The target was a type II toxin-antitoxin system RelE/ParE family toxin from Erysipelotrichales.

Target sequence: MDLNYRILYTDSAIDDLDKILSYLSGYKNPFILIKLKHDIDENLERIRLHPKSHPVILKRHQYEYRKLIICHYIFVYFVDSANKEITIFRIFHELEDYQNRLGTTNDY

Starting nanobody, numbered sequentially along the chain: QLQLVESGGGLVQAGGSMRLSCAASGSFSKARFGWHRQAPGKQRELVAAIVLIATTYDDSVKGRFTISRDNTKNTVYLQMNSLKVEDTAVYYCARSRGGTYRPDYWGQGTQVTVSS

This is the structural model for those sequences.
């Protein structure tokens, strides 16, 4: 039996991703969304195999929040090794002040 | 009120293909959907999950199964290719709305039987 981490999303991360998808769908280039989906799926599979391979950018309570860059977006995640879970906490554009935005997230 | 209705199960020979469908009522676009399966004498296990466009798979089905969604039909699909006898199980569609994945709604299940 292979050991695999589950990928979970906070409600805020789902909202973040939904806004990104809505913004990108306004372009008339269908390959933008196709490429983003491919890059998301590939990078999530990589962190399932190597959950702690990306740098910690914030420690809060019991979690170490790590930064994963996918295209122009920063996926902030944390790892729960006991439950074999990776939680996508927030998703920001690379130009956002994500450290300030992290301090205002209500999910955790 | 959410309801999940699975269809598409049945008997198929090993190496064959089958597509399961899960029609959902209620809030669809932001929900976390998953296909789970339970073989005789085993615990129910997650097979595939979809959140918006992002998908994940259990290693035992990766490359053979594809989860997808059609928002215009409020339907989640599981395309199963290269089926094996070990894929024989009751398949359940499930949804979760919370931060931690915990299905809050389950379909009744559809039997998939793979014969050699």
């Amino acid at each position: 039996m292979d050991l695999n981490y589950r990928i979970l999303y906070t409600d805020s991360a789902i909202d973040d991703l939904d806004k990104i998808l809505s913004y990108l769908s306004g372009y008339k280039n269908p390959f933008i969304l196709i490429k983003l989906k491919h890059d998301i799926d590939e990078n999530l599979e990589r962190i399932r195999l190597h959950p702690k391979s990306h740098p910690v950018i914030l420690k809060r309570h019991q979690y170490e929040y790590r930064k994963l860059i996918i295209c122009h977006y920063i996926f902030v995640y944390f790892v729960d090794s006991a439950n074999k879970e990776i939680t996508i906490f927030r998703i920001f554009h690379e130009l956002e002040d994500y450290q300030n935005r992290l301090g205002t997230t209500n999910d955790y | 009120q959410l309801q999940l209705v699975e269809s598409g199960g049945g008997l198929v020979q090993a190496g064959g293909s089958m597509r399961l469908s899960c029609a959902a009522s209620g809030s669809f676009s932001k929900a976390r959907f998953g296909w789970h399966r339970q073989a005789p004498g085993k615990q129910r296990e997650l097979v595939a999950a979809i959140v918006l466009i992002a998908t994940t798979y259990d290693d035992s089905v990766k490359g053979r199964f594809t989860i997808s969604r059609d928002n215009t039909k409020n339907t989640v699909y599981l395309q199963m290719n290269s089926l094996k006898v070990e894929d024989t199980a009751v398949y359940y569609c499930a949804r979760s709305r919370g931060g931690t994945y915990r299905p809050d709604y389950w379909g009744q299940g559809t039997q998939v039987t793979v014969s050699s």

Every structure and effect on binding here was a computational call from a predicted interface, not a measurement.

Carrying Leu52→His, the binder was predicted to bind far worse than the reference, which was initially the starting design. Leu52, in CDR2, had rested against target Ile14, Leu17, Asp18 and Leu21, whereas the mutant could not be placed reliably. This largely hydrophobic helical surface probably suited leucine better than a polar ring.

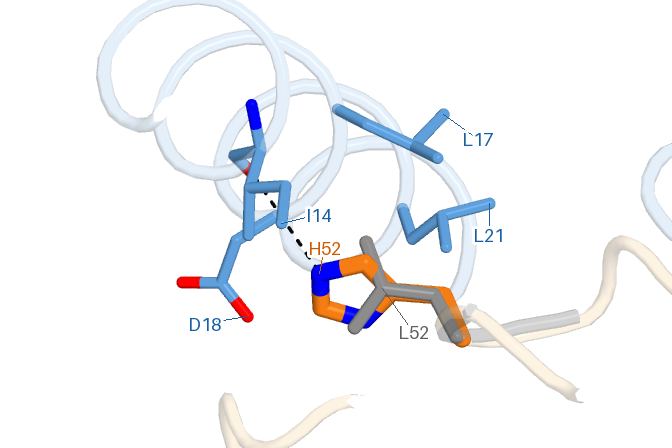
Leu52→His, with the old side chain in gray, the new one in orange and target Ile14, Leu17, Asp18 and Leu21 in blue. The close-ups each come from a single predicted structure, whose polar contacts are dashed; the description keeps to bonds found in a majority of the models.

Gly99→Ser in CDR3 was annotated as strongly affinity-enhancing in the prediction, and this mutant became the reference. Glycine had only grazed target Tyr9, Thr10 and Asp11, and serine made no lasting contact, so the contacts did not explain the gain.

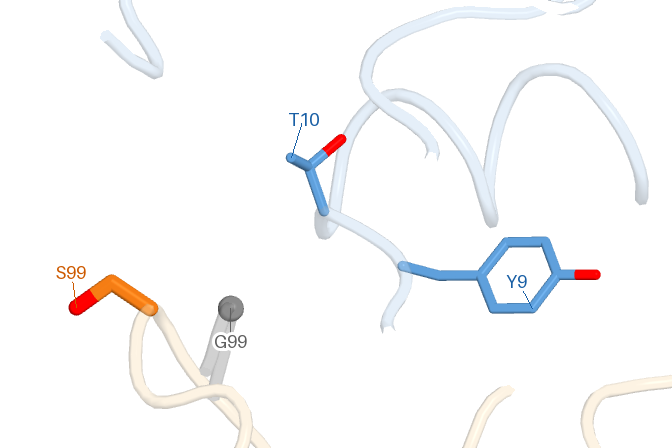
Gly99→Ser beside target Tyr9 and Thr10.

With Gly98→Pro in CDR3, the binder was improved in predicted binding and replaced the reference. Glycine had no consistent partner, but proline packed against target Tyr9 and Ile14, and both it and binder Ser99 formed backbone hydrogen bonds with the Tyr9 backbone. Binder Ile53 also reached target Ile40, while binder Arg32 gave up its contacts with target Tyr9, Asp11 and Ile14. Proline restricts the backbone and may have held the loop in a shape that paired with the target strand.

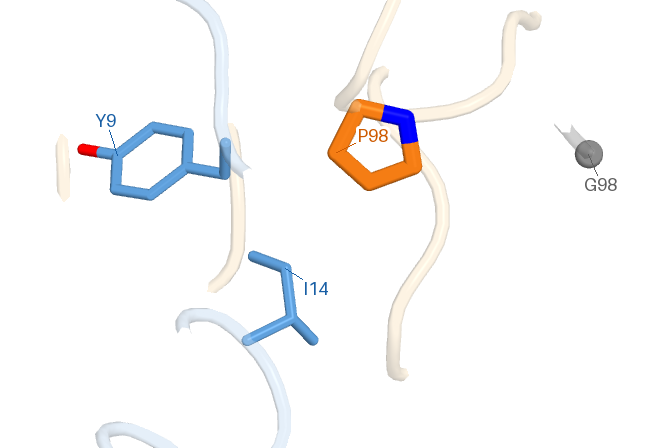
Gly98→Pro near target Tyr9 and Ile14, with the old binder laid onto the new pose.

Once Ile53→Val was introduced in CDR2, the binder was expected to hold the target more loosely. Valine kept the packing against target Leu21 and Lys37 and the backbone hydrogen bond to Lys37. Being one carbon smaller, it apparently fell short of target Ile40.

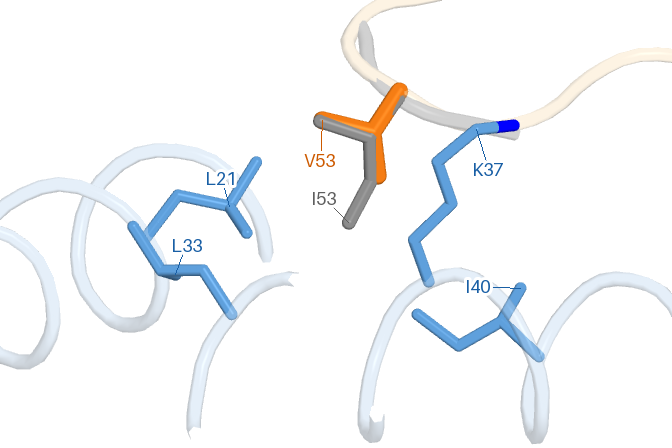
Ile53→Val among target Leu21, Leu33, Lys37 and Ile40.

Following Ile53→Leu, modelled binding was weaker than in the reference. Leucine kept the same contacts as valine and likewise missed target Ile40, although binder Tyr101 gained packing against target Ile7. Since leucine and isoleucine are equal in size, shape seemed to matter here.

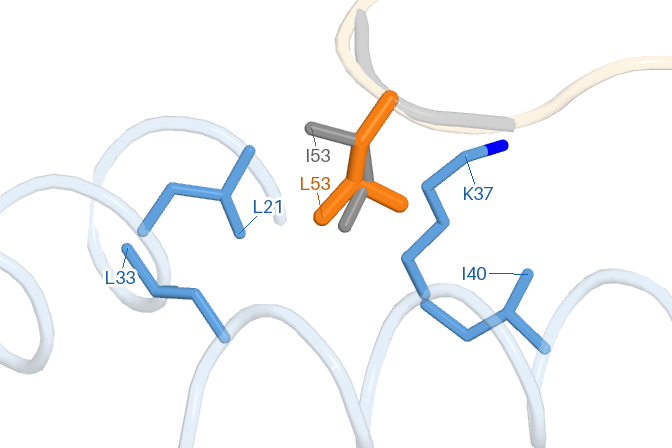
Ile53→Leu among target Leu21, Leu33, Lys37 and Ile40.

For Leu52→Val/Thr55→Gln in CDR2, the computed verdict was strongly destabilizing for binding. Val52 still touched target Ile14 and Leu17 but not Asp18 or Leu21. Gln55 kept a hydrogen bond to target Lys37 but lost threonine's side-chain and backbone bonds to Asp41. Binder Lys30 also stopped packing against target Asp18, and binder Ile53 lost its bond to Lys37 and its contact with Ile40. Neither mutation could be blamed alone.

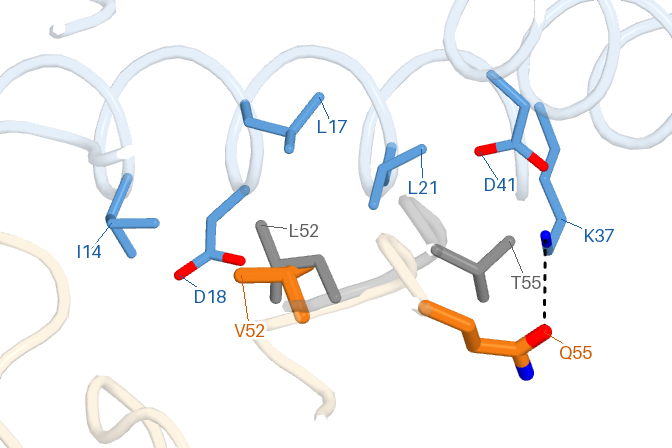
Leu52→Val/Thr55→Gln with target Ile14, Leu17, Asp18, Leu21, Lys37 and Asp41.

Carrying Pro98→Ile, the binder was predicted to bind far worse than the reference. Proline had paired with target Tyr9 and leaned on Ile14, while the mutant had no dependable bound structure. Hydrophobicity alone was apparently no substitute for the ring's geometry.

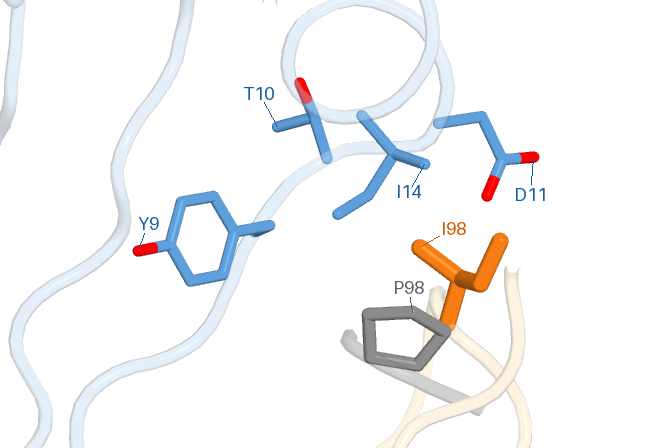
Pro98→Ile near target Tyr9, Thr10, Asp11 and Ile14.

The computed annotation for Ile53→Asp was sharply affinity-reducing. The mutant's position on the target was uncertain, but putting a carboxylate where isoleucine had met target Leu21 and Ile40 was probably costly, even with Lys37 nearby.

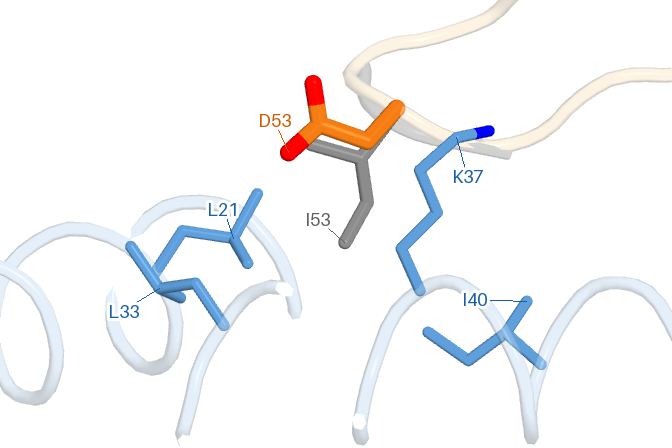
Ile53→Asp laid onto the earlier design's pose, with target Leu21, Leu33, Lys37 and Ile40.

With Val51→Lys in CDR2, the binder was severely impaired in predicted binding. Valine had sat against target Tyr9, and no convincing complex emerged with lysine. A long, charged side chain was likely hard to accommodate in that nonpolar contact.

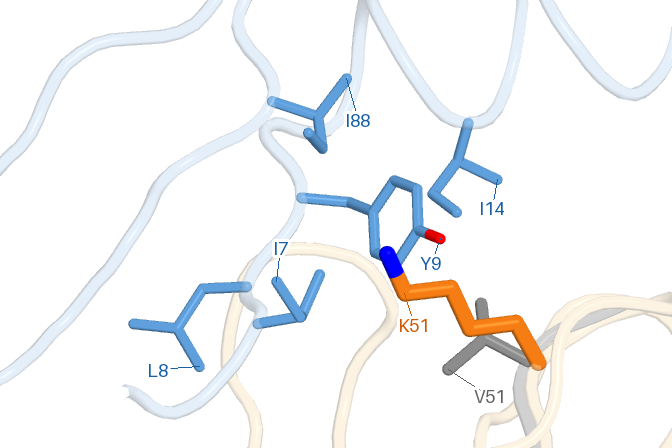
Val51→Lys laid onto the earlier design's pose, with target Ile7, Leu8, Tyr9, Ile14 and Ile88.

Once Tyr57→Ala was made in CDR2, the binder was expected to bind about as before, and the reference stayed. Both residues only brushed target Arg48, suggesting that the tyrosine ring contributed little. Binder Thr55 lost its hydrogen bond to target Lys37 at no evident cost.

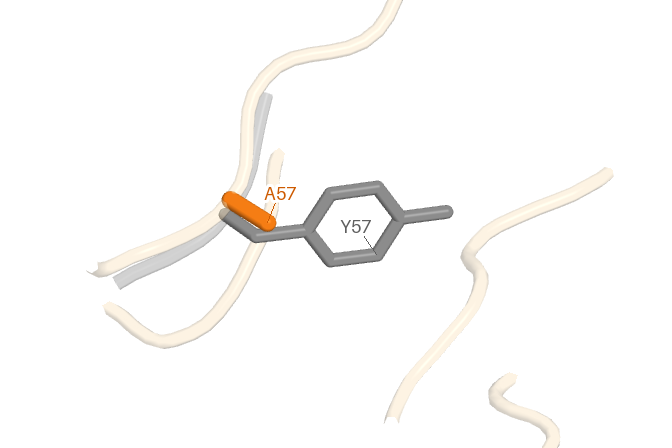
Tyr57→Ala, with no target residue close enough to be drawn.

Following Leu52→Tyr, modelled binding was much weaker. Tyrosine retained the packing against target Ile14, Leu17, Asp18 and Leu21 and even added a hydrogen bond to Asp18. However, binder Lys30 lost its packing against Asp18, as did binder Tyr101 against target Leu8. The local contacts did not explain so large a drop, though the bulky ring may have disturbed the wider fit.

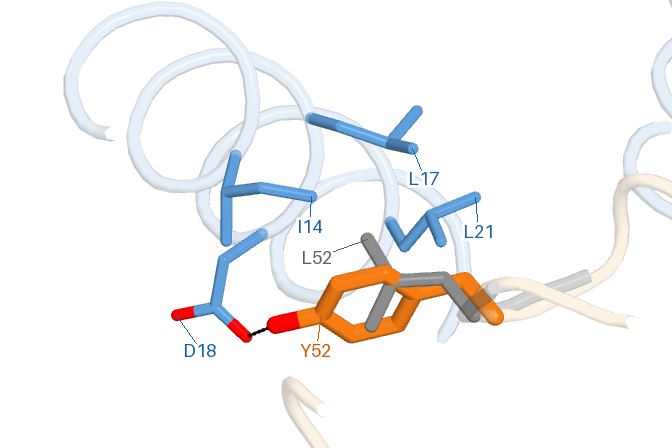
Leu52→Tyr against target Ile14, Leu17, Asp18 and Leu21.

For Tyr101→Gly in CDR3, the computed verdict was stabilizing for binding, and the mutant became the reference. Tyrosine had lain against target Arg6 and Leu8 and hydrogen-bonded to the Ile7 backbone, whereas glycine bonded to Arg6 through its own backbone. Binder Tyr57 gained a backbone hydrogen bond to target Arg48, and framework Lys62 packed against target Glu45. Removing the ring may have let the binder settle differently, outweighing the loss of Ile53's contact with target Ile40 and the approach of binder Arg102 to the like-charged Arg6.

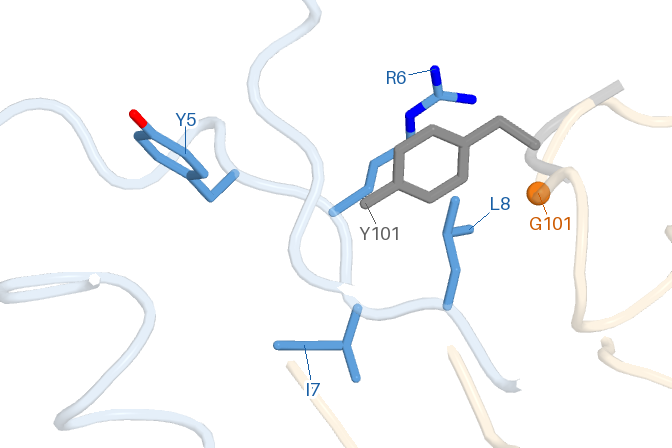
Tyr101→Gly beside target Tyr5, Arg6, Ile7 and Leu8.

Carrying Pro98→Trp, the binder was predicted to bind far worse than the reference. Tryptophan found no stable contact in place of proline's packing against target Ile14, and both binder residues 98 and 99 lost their backbone bonds to target Tyr9. The large side chain probably kept the loop off the strand.

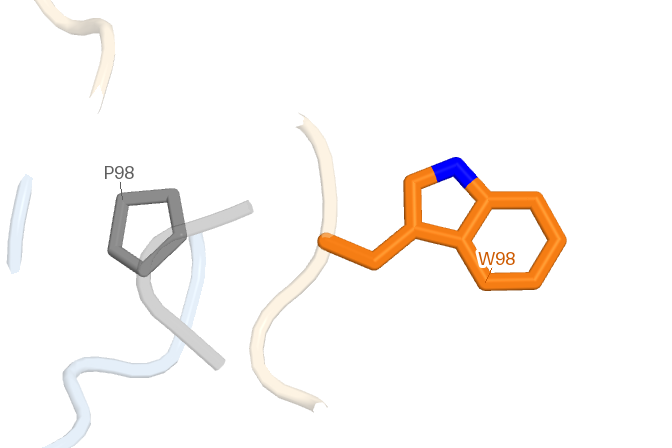
Pro98→Trp, with the old binder laid onto the new pose and no target residue close enough to be drawn.

Lys30→Asn in CDR1 was annotated as strongly affinity-reducing in the prediction. Lysine had formed salt bridges with target Asp15 and Asp18 and packed against Ile14 and Asp18. The mutant could not be positioned with confidence, plausibly because short, neutral asparagine could not complement this acidic patch.

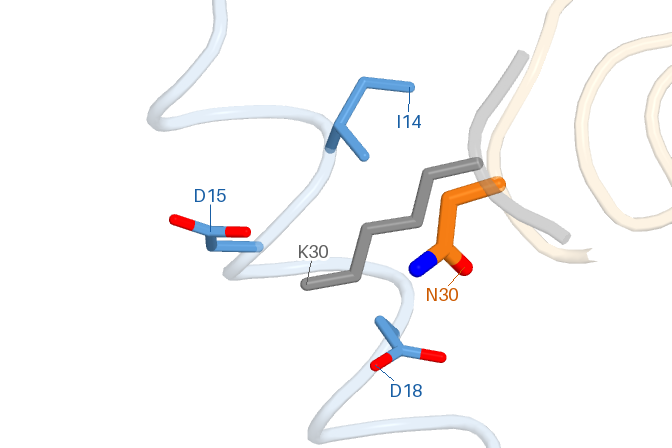
Lys30→Asn laid onto the earlier design's pose, with target Ile14, Asp15 and Asp18.

With Pro98→Gly, a return to the starting residue, the binder was impaired in predicted binding. Glycine merely skimmed target Tyr9 and Asp11, and the backbone pairing of binder residues 98 and 99 with Tyr9 disappeared. Binder Leu52 and Lys62 also lost packing against target Ile14 and Glu45, respectively. Binder Arg32 recovered its original contacts, but these apparently did not compensate.

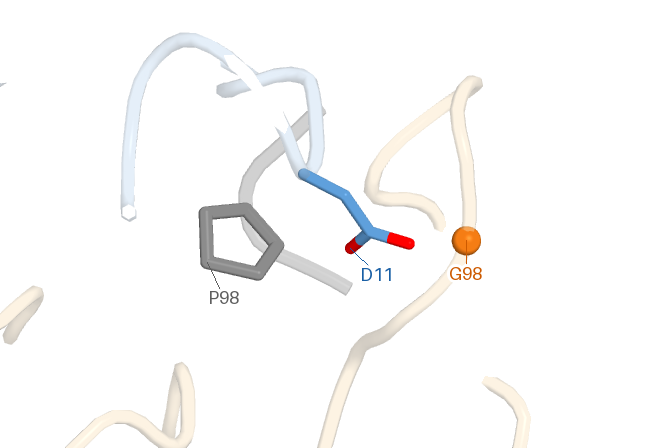
Pro98→Gly near target Asp11, with the old binder laid onto the new pose.

Once Ser29→Tyr/Tyr57→Trp was introduced, the binder was expected to bind more tightly, and it became the reference. In CDR1, where serine had no regular partner, Tyr29 packed against target Asp18 and hydrogen-bonded to it. Trp57 kept the backbone bond to target Arg48 and added packing against Asp41 and Glu45, while binder Ile53 regained target Ile40. Both larger side chains covered more of the helices, so either or both could have supplied the gain.

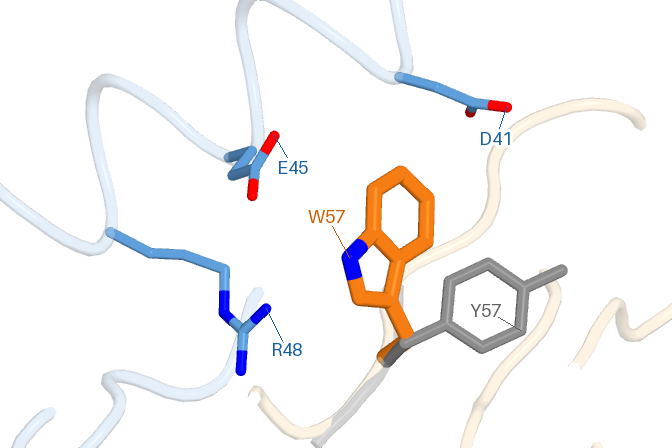
The Tyr57→Trp mutation beside target Asp41, Glu45 and Arg48.

Following Arg102→Glu in CDR3, modelled binding was about as strong as before, and the reference was retained. Arginine had made only glancing contact with target Arg6 and Glu85, whereas glutamate formed a salt bridge with Arg6. Such a pair may gain little when water competes for both charges.

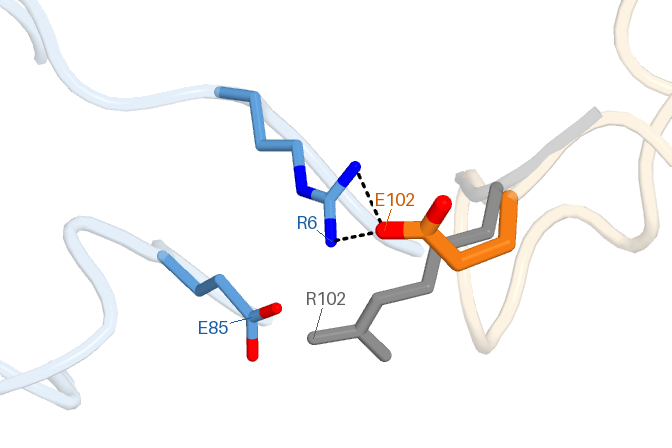
Arg102→Glu near target Arg6 and Glu85.

The best design carried Ser29→Tyr/Tyr57→Trp/Gly98→Pro/Gly99→Ser/Tyr101→Gly. It had a confidently modelled interface and was predicted to bind far better than the start.

Final sequence: QLQLVESGGGLVQAGGSMRLSCAASGSFYKARFGWHRQAPGKQRELVAAIVLIATTWDDSVKGRFTISRDNTKNTVYLQMNSLKVEDTAVYYCARSRPSTGRPDYWGQGTQVTVSS

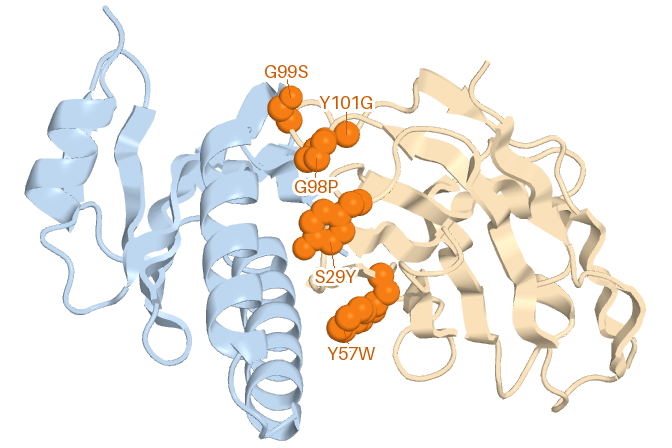
The whole final complex, with the target in pale blue, the binder in pale orange and side chains that differ from the start as orange spheres.

Against the target's helices, the predictions favored well-fitted aliphatic side chains in CDR2: Leu52 on target Leu17 and Leu21, and Ile53 on target Leu21, Leu36, Lys37 and Ile40. Beside these, they favored small, nonpolar Val51 on target Tyr9 and long, positive Lys30 at target Asp15 and Asp18. The aromatic binder residues Tyr29 and Trp57 were supported only as a pair. Binder Thr55 bonded to target Asp41, Thr56 packed against target Ile7, Leu44 and Arg48, and Lys62 paired with target Glu45, though none was varied alone.

Along the target strand from Arg6 to Tyr9, the predictions favored a CDR3 that bonded through its backbone, with rigid Pro98, small Ser99 and Gly101. They disfavored replacing Pro98, swapping Lys30 for a short neutral residue, placing charge at binder positions 51 or 53, and altering side-chain size or shape at 52 or 53, even when that added a hydrogen bond.